Q: A tyrosine on one of the target's helices offers a binder both an aromatic ring and a hydrogen-bonding partner. The target is a sulfotransferase from Sagittula: MTGDLTQPARDKRMLVVFSGPRAGSNLLVDILGQLPDVLALSEVFNPAGIYGLSLHPELEAELADRAGGPQVLARLFRMNPPEALALLDAAVPQDKAIVLKILPHQVHLAALRECLKTQALGALILTRRRLDQYASYLKARETGVWFGANTSALGPEGRAEQALAFAGMLDAWLADVARLCDGAGVARATVDYDRDLLPGTSDDRARHLSRHLTTLGFDVPAWEFPSASYFQRQDGTEDALDKFCNGLELGKALRGLDALDHLMSAYRPWPAPGSAPDDD

The starting design is a 64-residue minibinder: MSLKNNPKYFTDLLIVAQLAHLETGVEFDKDELSDFLFSLLESVDDFDEALEKLEEFIEEYKKR

The two are predicted to dock like this:
Amino acid sequence: MTGDLTQPARDKRMLVVFSGPRAGSNLLVDILGQLPDVLALSEVFNPAGIYGLSLHPELEAELADRAGGPQVLARLFRMNPPEALALLDAAVPQDKAIVLKILPHQVHLAALRECLKTQALGALILTRRRLDQYASYLKARETGVWFGANTSALGPEGRAEQALAFAGMLDAWLADVARLCDGAGVARATVDYDRDLLPGTSDDRARHLSRHLTTLGFDVPAWEFPSASYFQRQDGTEDALDKFCNGLELGKALRGLDALDHLMSAYRPWPAPGSAPDDD
Amino acid sequence: MSLKNNPKYFTDLLIVAQLAHLETGVEFDKDELSDFLFSLLESVDDFDEALEKLEEFIEEYKKR
């Protein structure tokens, strides 16, 4: 016999990316979805729909059948995330891990707590410099109604009070996620966009992400990352303020509020309980 | 395009709530806020109307 006579159920079932908007979660989920034993979804709890499911029409049909119809399925994901995840666990082959992502306010914290207690989850907390996320958010908001290359060349106009509110929302969300993971005994790892997703080679990204997945207790196969389709770091680290058409004025306003250094950095959650630092 | 199908408006509403917190110290129950925001996305197609309703919610919350 040349192979395994049985295929055991996957010990870690779901890998959940927790992020604020515009932290690079699409890139991270795309990278993870290229692993052979991963079924990658998206914002399955988005108020507009079960994002990512349409890319898997046979799974979508099976979920709707199990739930009692597509409208019943949609209501389940909106109203009962713990039961929705249990349905995913039942419908997806047991030898695959399921990747999905959750953004602020898409799931009640009480329901998220229940998901964390009842599913075999690992949590990836995705962070990025707060001002980069704010700039990207403003650009995405404008592209719904914006014009050509001139919009992207000029950069958005930032406002200090709005930047603070945006950053506060991001920080509060990720702090809540870390707290709920720790309370439920769910392993978590922090993925930093600049450190972990932007390195110039596929091997660097694989090394960084493999370390995080190992920390979460996932078996990490040999990875072959997609080559040129991923965003690469541009020459020189760009100052986040350079992304705004009024970066100088925005920077002065944030410094006057004693907030510039905070917004120029990424959220850093506290170390998980029981996690050991590197055994030096 | 309806509010439900444009996730940037959801983030806009979250920013307004966070501004209210920063300005006044009001502490929202986050799940109650989520329920309210989802109800706006389901019932209102116009962002200015949604914003007006959120501001009313905030004012009522301050009275608690």

How does it meet that tyrosine?

A: The complexes here are computer models, so every binding outcome is a prediction and none is a measurement. The binder's first helix lies against that tyrosine, target Y137, and the target stretch from E161 to M169. Its second helix meets target P47, R78 and the region from H105 to A110.

Q: The first step mutates the binder with T11I and K30S. What happens?

A: T11, in the first helix, rests against target Y137. K30, in the second, touches target L109 and forms a salt bridge with D176. The pair is expected to enhance affinity and becomes the current lead. I11 reaches target P21 as well as Y137, while S30 keeps only L109. Added nonpolar packing may outweigh the lost salt bridge, though neither mutation is tested alone.

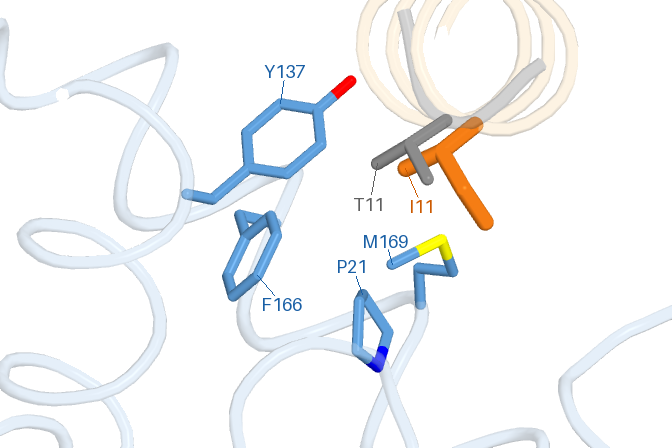
T11I beside target P21, Y137, F166 and M169, with the old side chain gray, the new one orange and target residues blue. The close-ups each come from a single predicted structure, whose polar contacts are dashed; the description keeps to bonds found in a majority of the models.

Q: What about D12L with L19N?

A: Both lie in the first helix. D12 hydrogen-bonds to target Y137, pairs with R141 and touches F147, while L19 lies against target E161 and A165. A large reduction in affinity is expected, and the variant cannot be placed reliably on the target. Losing a charge pair and a hydrophobic contact together is a plausible cause.

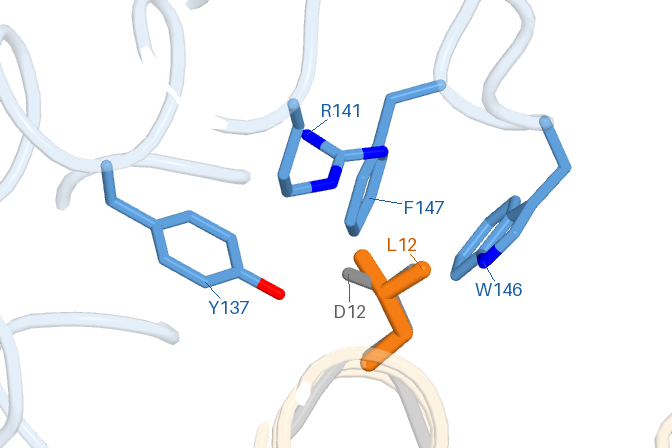
D12L overlaid on the earlier design's pose, with target Y137, R141, W146 and F147.

Q: And L19R with S34V?

A: L19 has those same contacts, and S34, in the second helix, hydrogen-bonds to target H105. This step is expected to reduce affinity sharply. There is no trustworthy pose to inspect, but valine lacks serine's hydroxyl, and arginine may fit poorly against target A165 despite the acidic E161 nearby.

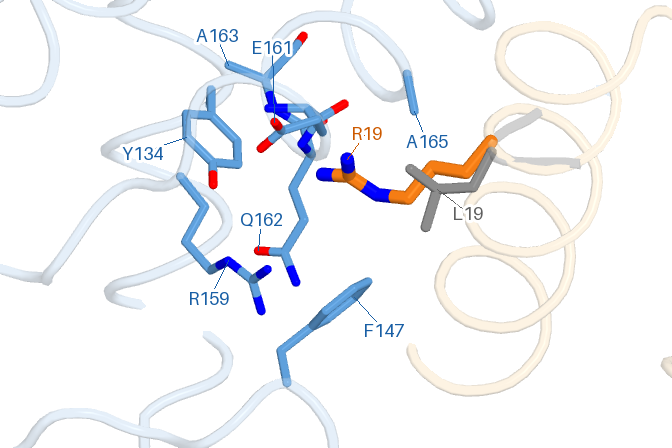
L19R overlaid on the earlier design's pose, near target E161, Q162 and A165.

Q: How do D12E and D35P fare?

A: D12 holds target Y137 and R141, and D35, in the second helix, hydrogen-bonds to target H108. Affinity is expected to fall steeply, and the binding geometry is left uncertain. Proline removes the bonding side chain and tends to disrupt helices, so it is a natural suspect. Glutamate keeps the charge, but its extra length could also matter.

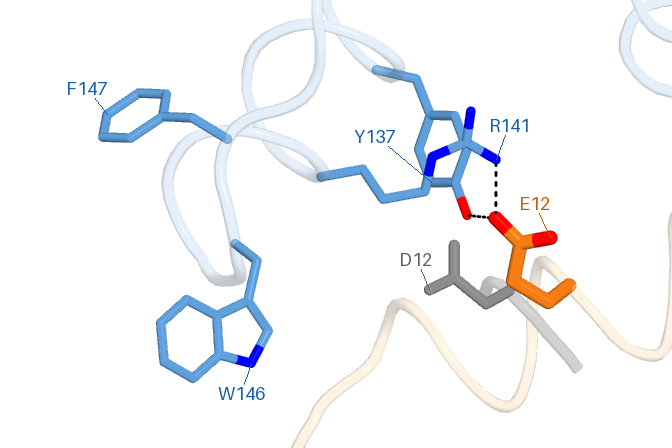
D12E with target Y137, R141, W146 and F147.

Q: What follows from K4E, I11L and L14E?

A: K4, in a loop, grazes target A48. In the first helix, I11 contacts target P21 and Y137, and L14 contacts target H105. Together the mutations are expected to reduce affinity greatly. The binder shifts, with E4 hydrogen-bonding to the backbone of target R22 and L11 keeping the same partners. E14 bonds to target H105 and lies against M169, while binder I15 loses target F166. Burying a carboxylate beside methionine may cost more than the new hydrogen bonds return.

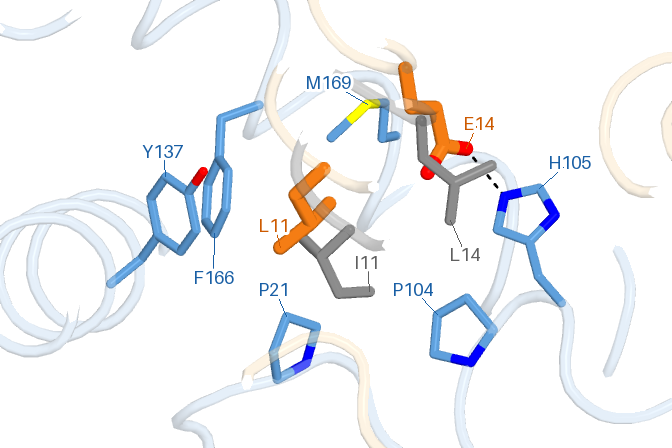
I11L and L14E among target P21, H105, Y137, F166 and M169.

Q: Suppose the second helix takes D31S, L33F and D35L?

A: D31 sits against target H108 and L109 and hydrogen-bonds to the backbone of L109 and A110. L33 touches target H105, and D35 bonds to target H108. The expected result is much lower affinity, with no dependable pose. Aspartate is well suited to accepting bonds from backbone amides near the start of a helix, so losing D31 may remove an anchor, although the other mutations could share the blame.

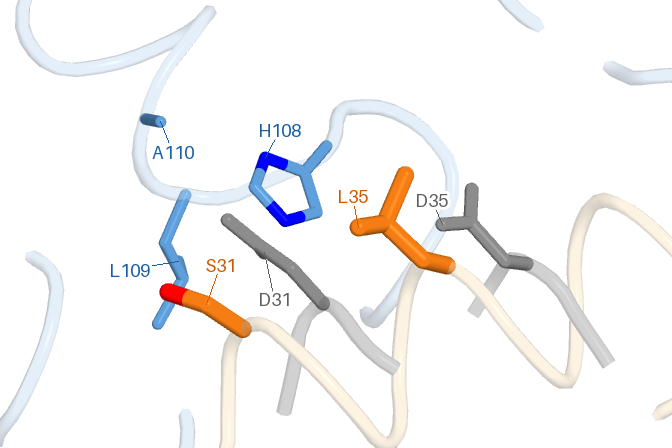
D31S and D35L beside target H108, L109 and A110.

Q: What do K8Y and S34T do?

A: K8, in the first helix, makes a backbone hydrogen bond with target Y137, and S34 bonds to target H105. This step is expected to enhance affinity, so both mutations join the current lead. Y8 lies against target Y137, A140 and R141. T34 keeps the hydrogen bond and adds contact with target H108, which binder D35 and F38 now also lean on. Both mutations plausibly add useful packing, and threonine retains the hydroxyl that valine lacks.

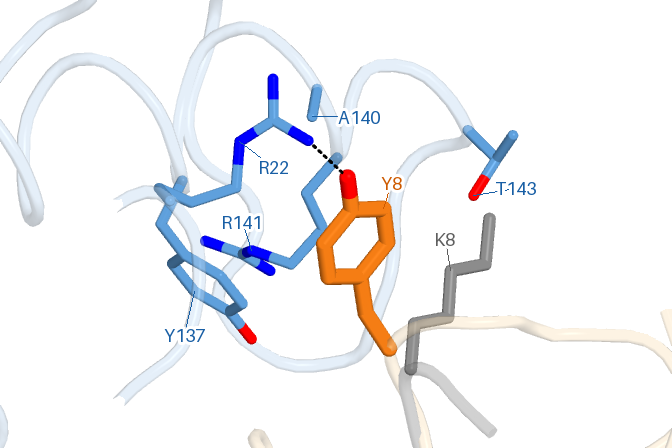
K8Y with target R22, Y137, A140, R141 and T143.

Q: How does F10L with L22M compare?

A: In the first helix, F10 touches target P47 and H105, and L22 touches target L164 and A165. Expected affinity is about the same, so the current lead stays. L10 keeps only target P47, M22 keeps both partners, and binder I11 gains target F166 and M169. The gains and losses may cancel.

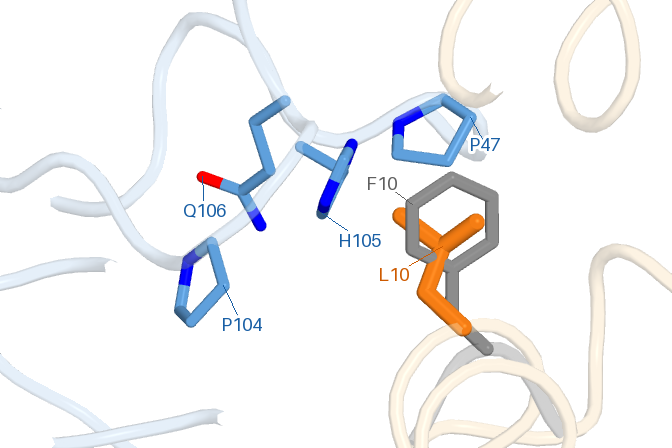
F10L near target P47, P104, H105 and Q106.

Q: And L22M with F36V?

A: L22 rests on target L164 and A165, while F36, in the second helix, has no lasting target contact. The pair is expected to leave affinity essentially unchanged and is not kept. M22 meets the same residues and V36 still has no steady partner, suggesting that either hydrophobic side chain serves at position 22.

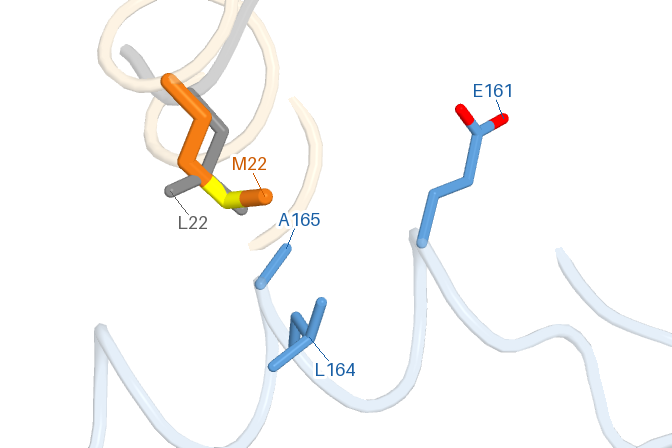
L22M beside target E161, L164 and A165.

Q: What about L22K, D31Y and F47Y?

A: L22 covers target L164 and A165, D31 bonds to the target backbone at L109 and A110, and F47, in the third helix, touches target W146. These mutations are expected to reduce affinity severely, and no convincing complex emerges. Tyrosine probably cannot reproduce aspartate's compact bonding, and lysine brings charge to a nonpolar patch. Their shares, and that of F47Y, cannot be separated.

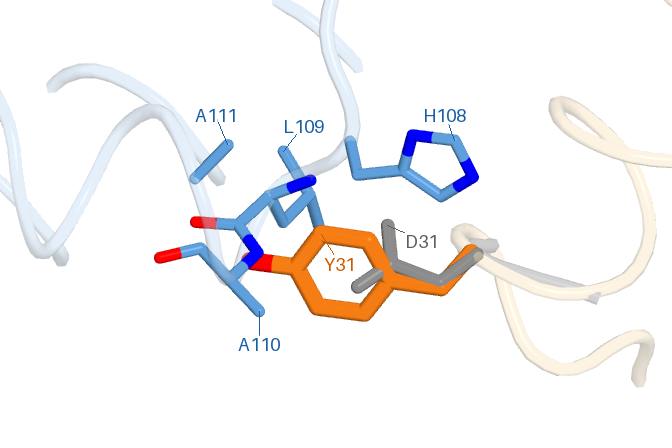
D31Y overlaid on the earlier design's pose, with target H108, L109, A110 and A111.

Q: Where do F10Y, D31G and E42D take the design?

A: F10 contacts target P47 and H105, D31 has its bonds to the target backbone, and E42, in the second helix, forms a salt bridge with target R78. Reduced affinity is expected. Y10 hydrogen-bonds to target Q106 and the backbone of P104, and D42 keeps the salt bridge. However, G31 merely brushes target H108, and binder Y8 loses target A140 and R141. Three different replacements of D31 now accompany a predicted loss, which suggests that it matters, though it never changes alone.

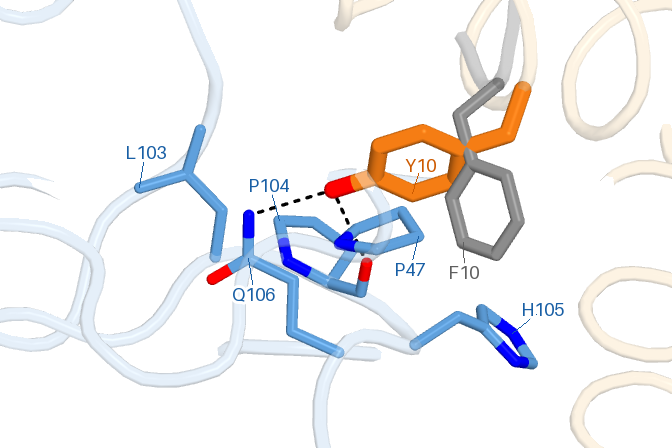
F10Y with target P47, L103, P104, H105 and Q106.

Q: What happens with L22M and F38D?

A: L22 has its usual partners, and F38, in the second helix, lies against target Q106 and H108. Affinity is expected to hold steady, and the current lead stands. M22 packs as leucine does, and D38 forms a salt bridge with target R78. Binder L33, D35 and L41 lose packing contacts, which may offset the new charge pair.

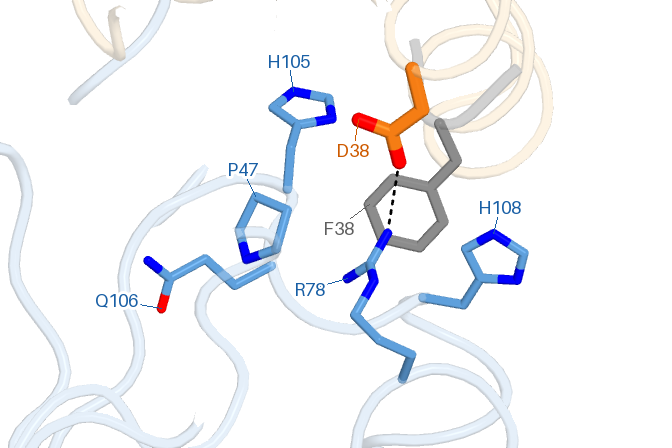
F38D among target P47, R78, H105, Q106 and H108.

Q: And N5Y combined with F10L and F38D?

A: N5, in a loop, has no consistent target contact. F10 touches target P47 and H105, and F38 touches target Q106 and H108. The combination is expected to enhance affinity, and all three enter the current lead. Y5 rests on target A48, L10 only skims target P104 and H105, and D38 pairs with target R78. Binder I11 gains target F166 and M169. Since F10L and F38D each appear in a neutral step, the new tyrosine contact is an appealing explanation, but the benefit could depend on the combination.

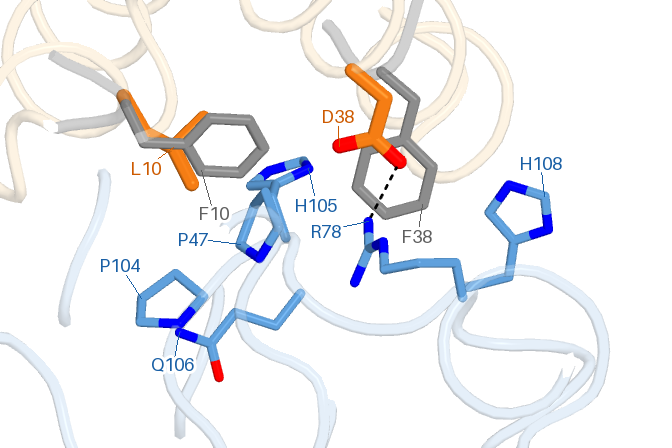
F38D and F10L with target P47, R78, P104, H105, Q106 and H108.

Q: What do N6H and D38E change?

A: N6 is a loop residue without a steady target partner, and D38 pairs with target R78. No appreciable change in affinity is expected, so neither is carried forward. H6 finds no regular partner either, and E38 keeps the salt bridge, suggesting that either acid can reach. Binder Y8 and D12 lose their backbone hydrogen bonds with target Y137 at no evident cost.

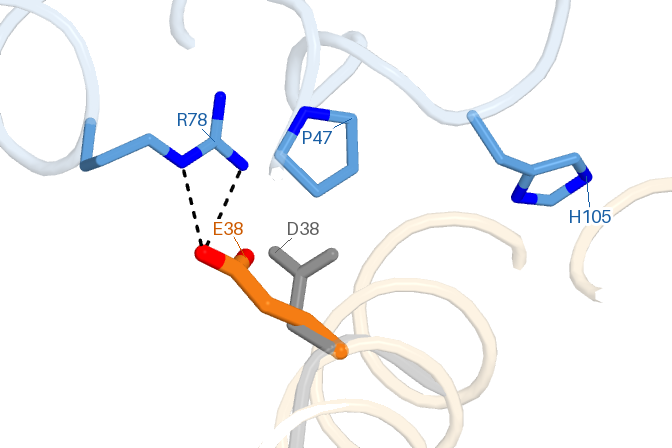
D38E beside target P47, R78 and H105.

Q: How about K4D with Y8L?

A: K4 now lies against target P47 and A48. Y8 contacts target Y137, A140 and R141, with a backbone hydrogen bond to Y137. This step is expected to reduce affinity. D4 scarcely reaches target A48, while L8 keeps the same packing partners. The backbone bonds to target Y137 disappear, but they also do so in the preceding neutral step, so weaker loop contact or loss of the broad aromatic ring seems the likelier cause.

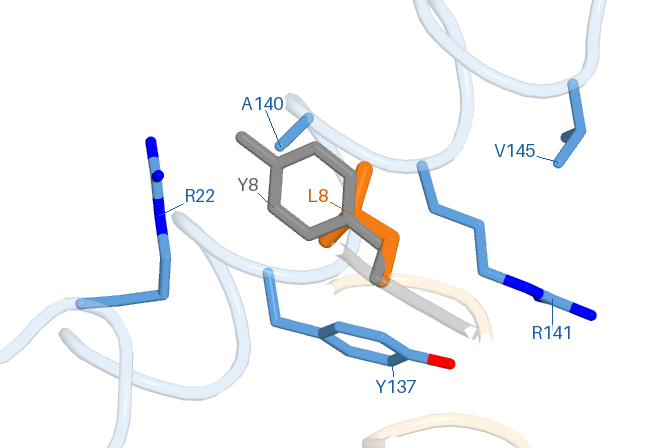
Y8L with target R22, Y137, A140, R141 and V145.

Q: Which design comes out best overall?

A: It is the one carrying N5Y, K8Y, F10L, T11I, K30S, S34T and F38D. Its interface is modelled with confidence, and the mutations together are expected to enhance affinity greatly over the start. Its sequence is: MSLKYNPYYLIDLLIVAQLAHLETGVEFDSDELTDFLDSLLESVDDFDEALEKLEEFIEEYKKR

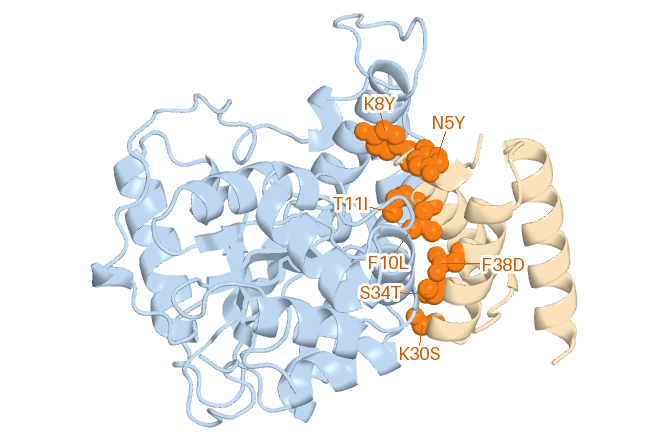
The final complex, with the target pale blue, the binder pale orange and side chains that differ from the start as orange spheres.

Q: So what does this target want from a binder?

A: The predictions favor a largely hydrophobic face on the first helix, with I11 and I15 against target Y137 and F166, L14 against target H105 and M169, and L19 plus leucine or methionine at position 22 near target A165. Beside that face, they favor aromatic Y8 and acidic D12 engaging target Y137 and R141, with the loop's K4 and Y5 near target A48.

On the second helix they favor polar partners: D31 for the target backbone at L109 and A110, a hydroxyl at position 34 for target H105, and D35 for target H108. Either acid at position 38 can pair with target R78.

Because the mutations come in groups, each preference is an inference. With that caution, the predictions argue against charged or polar residues at binder positions 14, 19 and 22, proline within the second helix, and replacing D12 or D31.